Engineer: How does a small protein cover greasy patches on a target without stranding the polar groups between them? That is the problem posed by this site on a NUDIX domain-containing protein from an Anaerolineae bacterium.

The target sequence is MMLGKFIVNVEGAITHEGRYLLGVRGKGETHEAGVLSLIGGKVEPDDISEGILEATLWRELKEEISLEVGSMVYVESHSFAVDPEKPVVDVVFLCQYIGGEPSITDPNEVEALYWMTAKAIQDDPHIPSWTRNSVAKAEQVRLRLGW

The starting minibinder is ESIRLTAEEFIDRLKEEAGDVPEEVFEALKEKMPEDVDFIVAPEETIKRRFKKVKDYFKKTSPSADEETISKILSLLRSGR

Modelled complex:
Amino acid sequence: MMLGKFIVNVEGAITHEGRYLLGVRGKGETHEAGVLSLIGGKVEPDDISEGILEATLWRELKEEISLEVGSMVYVESHSFAVDPEKPVVDVVFLCQYIGGEPSITDPNEVEALYWMTAKAIQDDPHIPSWTRNSVAKAEQVRLRLGW
Amino acid sequence: ESIRLTAEEFIDRLKEEAGDVPEEVFEALKEKMPEDVDFIVAPEETIKRRFKKVKDYFKKTSPSADEETISKILSLLRSGR
């Protein structure tokens, strides 16, 4: 019996002054192009280190949108398989913005960035339910921490 | 190259570039958006595409300033679809 393999994806619920950063997936994305989502990326097979989830997220944020975050706090994980042969484990962190001027490096990956309140995210029917749910859980953590 | 706009600047730009936004709809957008969204960062081409989507929506629907319609317009402005 062969062991299953997962893509490991990490996402940041990046918060600043009670708002969350969402990105619009670029036209070059094969899945959910044009959809508002959390910023993130995949753990690369060649990346071997302690804290690989946080390190991957930190790198993706800096490289894709020129953003620096400090504290990263686990919010949730979940799995899904749009393609049954490529199941995904997705891990969401609450991330405290500390610096950098958000900018878009590759519009084919991310074409716009918005700072939105948790309420605006909950009320937007064009934001997928899983993104709305992840932000809702991140908001509960943020309030508990006093951020 | 990306530009950064406040919510108010984004709506003011919509008015200038969309052209046909009914006054009461524009006033409602300008009131609602700053409460919920702080900053928009996007390439200028992306902003133009968003405005075109709203113009097309106006042609199809002749929208009013009710809360549901305003929320739909704001969602179109933010979504790539």

Analyst: Its shape and chemistry have to match together, and the starting design has no reliable modelled placement. All structures and binding effects here are computed, not measured.

Engineer: What happens with I to E at binder position 40 and G to L at 80?

Analyst: Predicted affinity falls. A strand gains a charge and a loop gains bulk, but neither design docks convincingly, so contacts cannot say why.

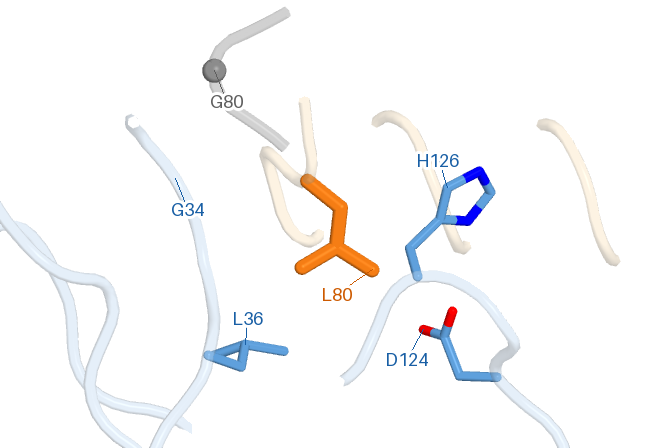
G to L at 80 near target G34, L36, D124 and H126, with the old binder overlaid on the new pose; old side chains are gray, new ones orange and target residues blue. Throughout, dashed lines are the polar contacts of just the one model drawn; the text goes by what most predictions agree on, which may be fewer bonds.

Engineer: And S to T at position 75?

Analyst: Predicted binding holds level. This helix position gains a methyl group, and the placement stays uncertain.

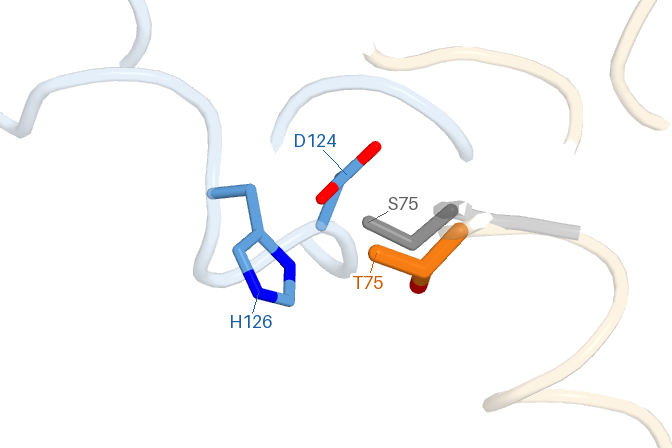
S to T at 75, with target D124 and H126.

Engineer: What about D to L at position 36 with V to M at 41?

Analyst: The pair is predicted to impair binding. Without a trustworthy pose, neither the lost helix charge nor the longer strand residue can be blamed.

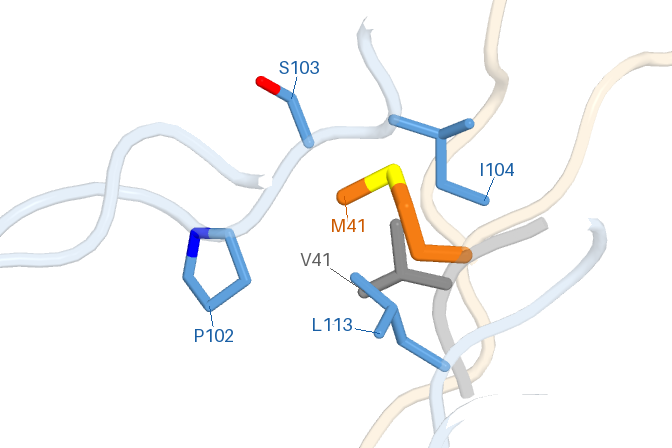
V to M at 41, with target P102, S103, I104 and L113.

Engineer: Take D to N at position 36, D to R at 38 and R to N at 50.

Analyst: Predicted affinity is about the same. Rearranging these charges leaves the docking unresolved, and the starting design stays.

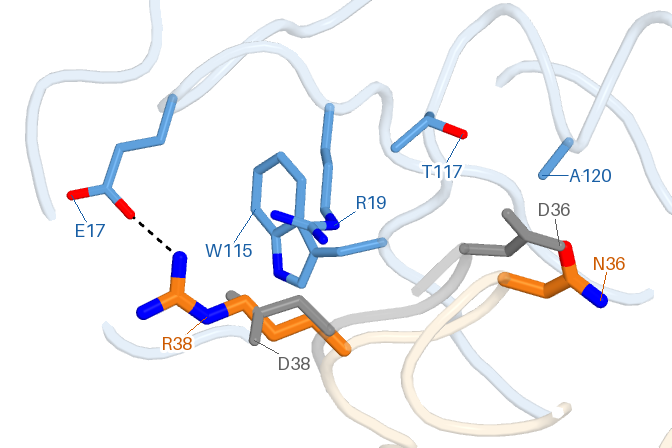
D to N at 36 and D to R at 38, with target R19, W115 and T117.

Engineer: R to K at position 49?

Analyst: Little changes in predicted binding. The lysine is modelled near the target's K27, an unpromising meeting of positive charges, and is not kept.

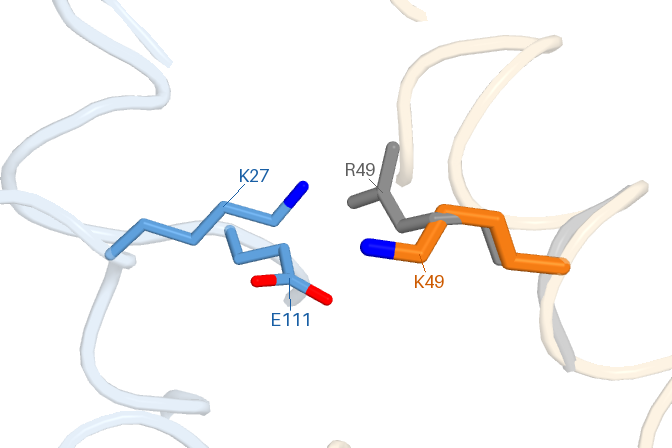
R to K at 49, with target K27 and E111.

Engineer: How does A to I at position 42 fare?

Analyst: It is predicted to improve binding, giving the best design so far. The alanine version had no dependable pose, whereas I42, in the binder's second strand, rests against target A112. Its larger nonpolar surface plausibly helps seat that strand.

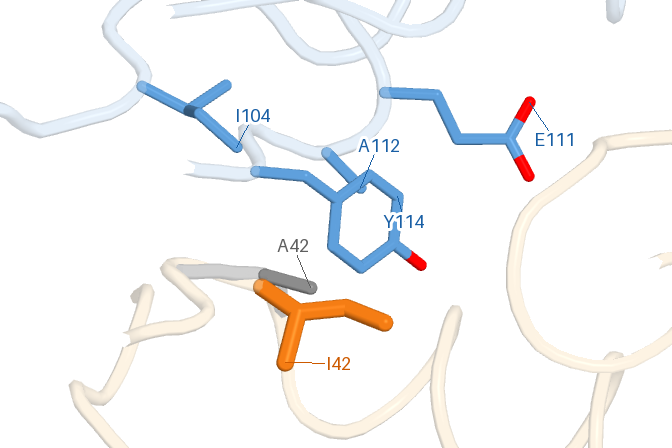
A to I at 42, with target I104, E111, A112 and Y114.

Engineer: On that background, R to Q at position 78?

Analyst: Predicted affinity falls sharply. From the binder's fourth helix, R78 lies against target Y114 and M116 and forms a salt bridge with D124. Glutamine is shorter and uncharged, and the pose becomes unreliable, suggesting that this position is an anchor.

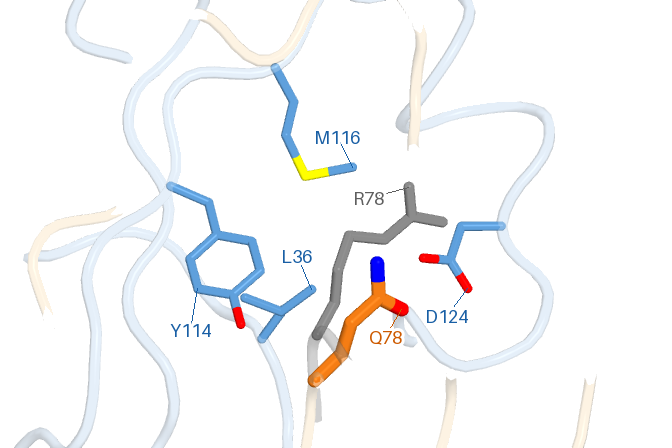
R to Q at 78, with target Y114, M116 and D124.

Engineer: R to K at position 4?

Analyst: Predicted binding is essentially unchanged. Either residue reaches from the first strand to pair with target E101, so positive charge seems sufficient. Binder T46 also gains a hydrogen bond to target E111's backbone, but R4 stays.

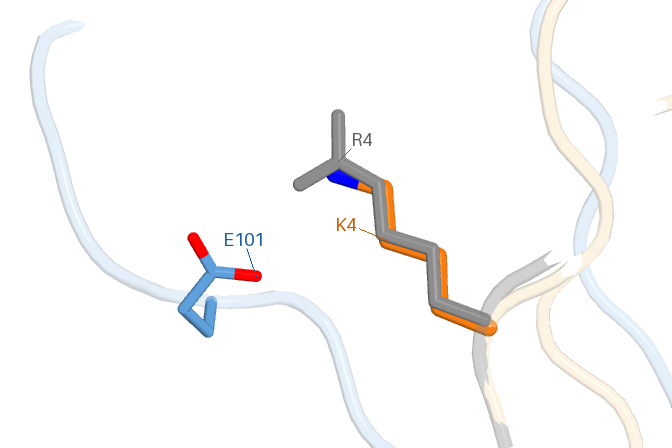
R to K at 4, with target E101.

Engineer: D to E at position 38 with R to L at 50?

Analyst: These are predicted to diminish binding. Binder D38 had a salt bridge to target R19 and a backbone bond to W115, while binder R50 paired with E111 and hydrogen-bonded to Y114. The mutant has no secure placement, and either substitution could be responsible.

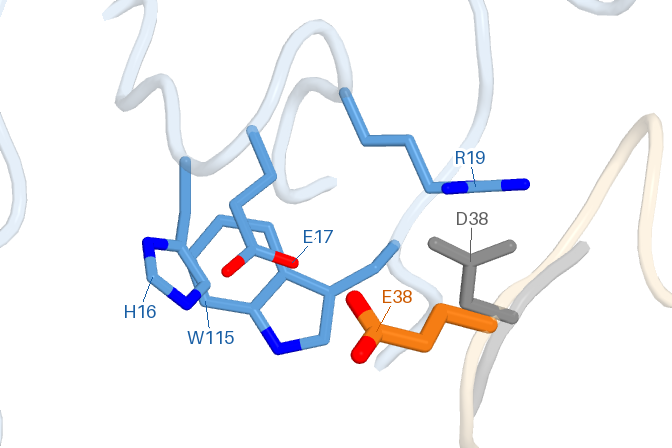
D to E at 38, with target R19 and W115.

Engineer: R to K at both positions 49 and 81?

Analyst: Predicted affinity hardly moves, so neither is kept. Position 49 loses both its salt bridge to target E111 and its closeness to K27, effects that may cancel. The binder's terminal residue trades contacts with target A33 and G34 for one with V35.

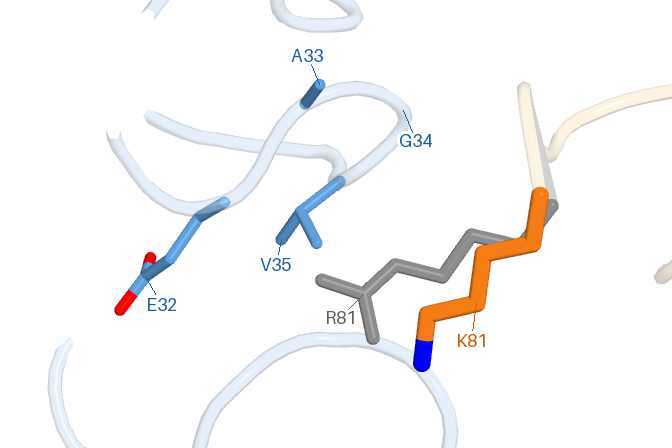
R to K at 81, with target A33, G34 and V35.

Engineer: V to I at position 41?

Analyst: Predicted affinity rises, and this becomes the best design so far. Isoleucine keeps valine's backbone bond to target L113 and its packing against P102 and L113, and also reaches S103 and I104. The extra carbon probably fills the space better while preserving the branching that strands favor.

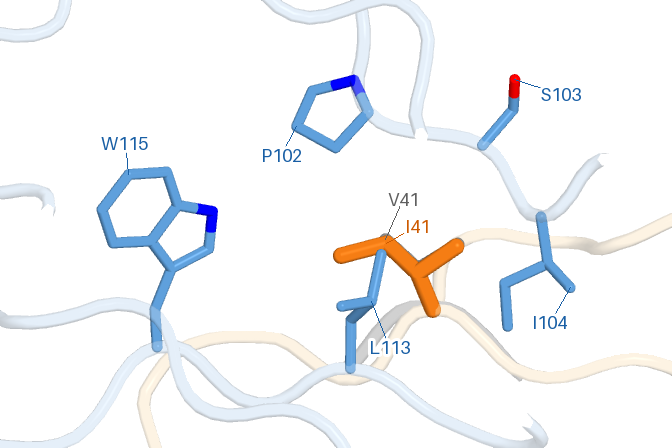
V to I at 41, with target P102, S103, I104 and L113.

Engineer: What of D to G at position 38, F to N at 39 and R to F at 50?

Analyst: Together they are predicted to boost binding, and all are carried forward. Positions 38 and 39 keep their backbone bonds to target W115, though the R19 salt bridge goes. Position 50 exchanges polar links to target E111 and Y114 for packing against V24, while binder R81 loosens from G34 and V35. Nonpolar burial may outweigh the lost charge pairs, but no substitution is isolated.

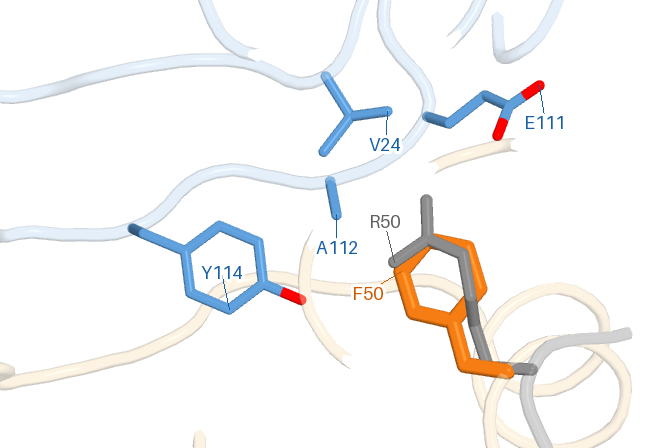
R to F at 50, with target V24, E111, A112 and Y114.

Engineer: I to V at position 40, R to K at 49 and R to Q at 81?

Analyst: Predicted binding stays comparable, and none is kept. V40 still meets target Y114, K49 again drops its contacts, and Q81, like the arginine, only grazes the target. Added packing by binder V37 and F50 brings no net gain.

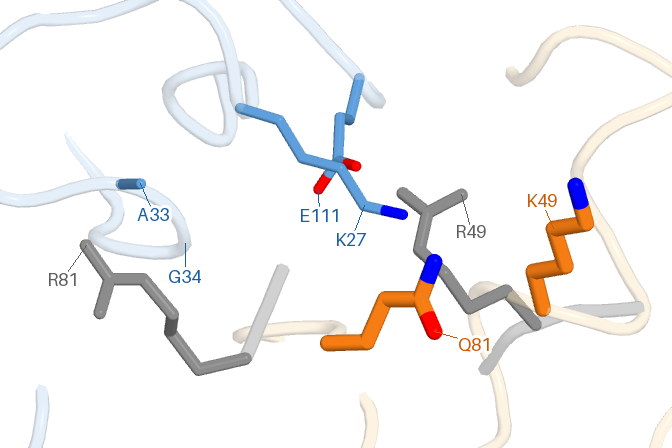
R to Q at 81 and R to K at 49, with target K27, G34 and E111.

Engineer: F to I at position 26 with G to S at 80?

Analyst: This mutant is predicted to impair binding. Position 26 stays off the interface, though it could affect the binder's fold. G80's backbone bond to target G34 gives way to glancing contacts, perhaps because that loop needs glycine's flexibility. Binder P43 and L77 gain contacts, but S2 loses its bond to target I104, and R78 leaves Y114.

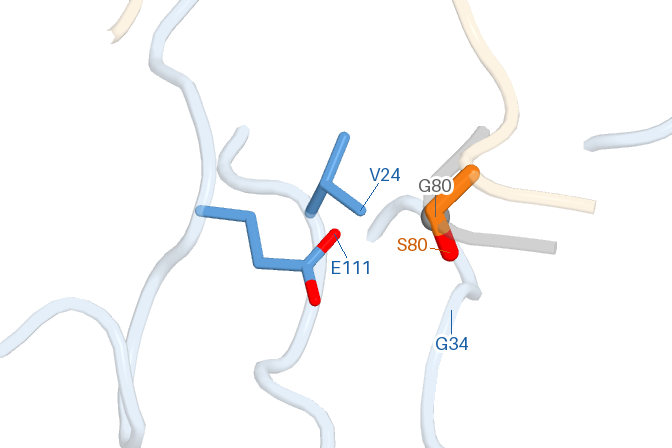
G to S at 80, with target V24, G34 and E111.

Engineer: P to S at position 34 with S to T at 75?

Analyst: Predicted affinity rises, making this the best design so far. Position 34 still just brushes target R19, and 75 still leans on H126. Binder V37 now meets Y114, but the contacts explain little else. Threonine alone made no difference in the poorly docked starting design, which cannot settle its role here.

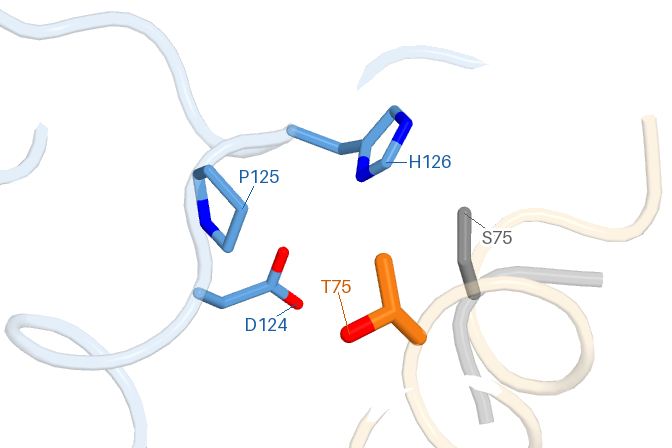
S to T at 75, with target D124, P125 and H126.

Engineer: R to M at position 81?

Analyst: Predicted binding is much the same, so arginine stays. Both side chains lie against target G34, suggesting that charge matters little here.

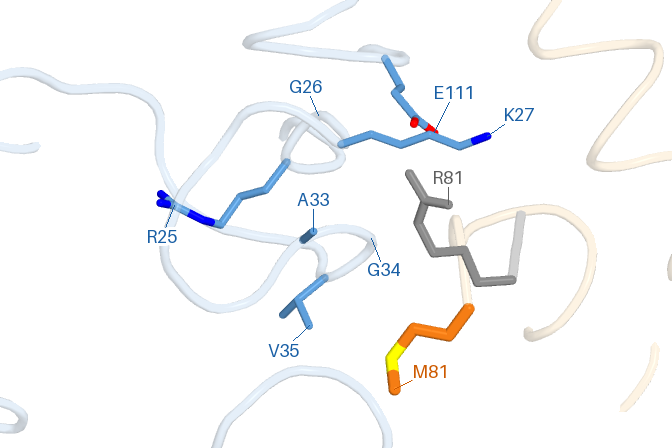
R to M at 81, with target A33, G34 and V35.

Engineer: D to H at position 36?

Analyst: It is predicted to diminish binding. Histidine keeps the backbone bond to target T117 and the contact with A120, adding a hydrogen bond to T117 and packing against T117 and K119. Binder R78 gains target L36, but V37 loses Y114. Losing an acid near target K119 might matter; more contacts do not guarantee a gain.

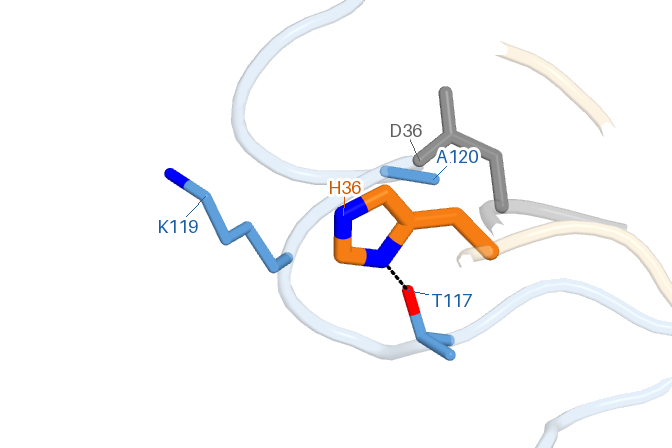
D to H at 36, with target T117, K119 and A120.

Engineer: S to F at position 2, P to W at 43 and R to F at 78?

Analyst: Predicted affinity is roughly unchanged. F2 loses serine's hydrogen bond to target I104 but spreads onto S103. W43 keeps I104 and adds P107 and a backbone bond to E111. F78 retains Y114 while giving up M116 and D124. Gains may offset losses, so the D124 salt bridge appears dispensable in this combination.

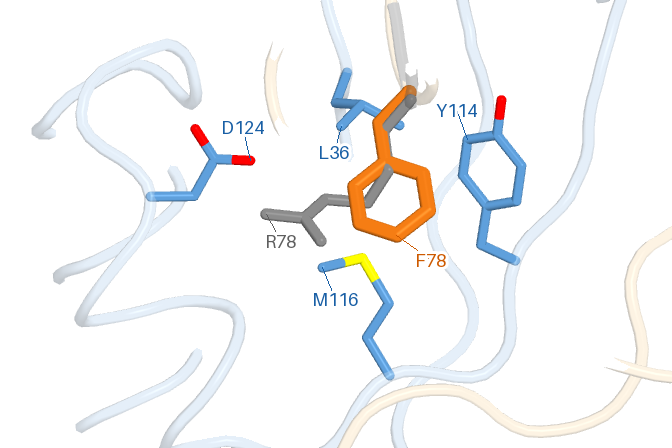
R to F at 78, with target Y114, M116 and D124.

Engineer: Which design comes out best overall?

Analyst: The mutant that added S34 and T75, which also carries G38, N39, I41, I42 and F50. It has a confident modelled interface and is predicted to bind far better than the start.

Its sequence is ESIRLTAEEFIDRLKEEAGDVPEEVFEALKEKMSEDVGNIIIPEETIKRFFKKVKDYFKKTSPSADEETISKILTLLRSGR

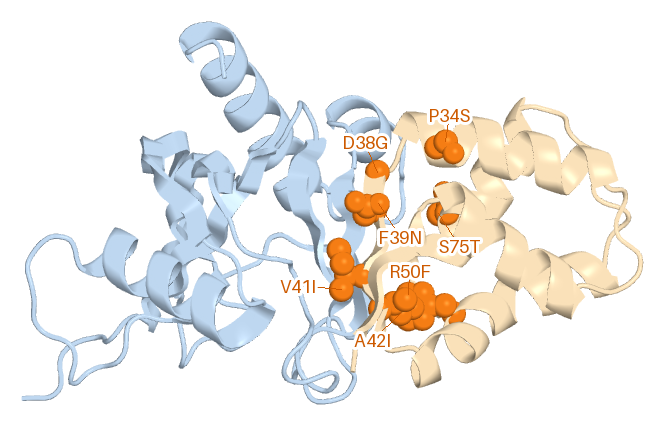
The final complex, with the target pale blue, the binder pale orange and side chains that differ from the start as orange spheres.

Engineer: So what does this target want from a binder?

Analyst: The predictions favor a strand whose backbone pairs with target L113 and W115. Isoleucines at binder positions 41 and 42 have the clearest individual support, covering the target's P102 to I104 stretch, L113 and A112. Nonpolar residues at 37 and 40 meet target Y114, and F50 covers V24, though its benefit appears only in combination.

Around that core, they favor a large side chain at 78 against target Y114, with arginine also reaching M116 and D124, and a positive charge at 4 for E101. Positions 49 and 81 tolerate the changes tried. Avoid glutamine at 78 and histidine at 36, and be cautious about replacing G80, since both mutants that do so, each with a second substitution, have lower predicted affinity.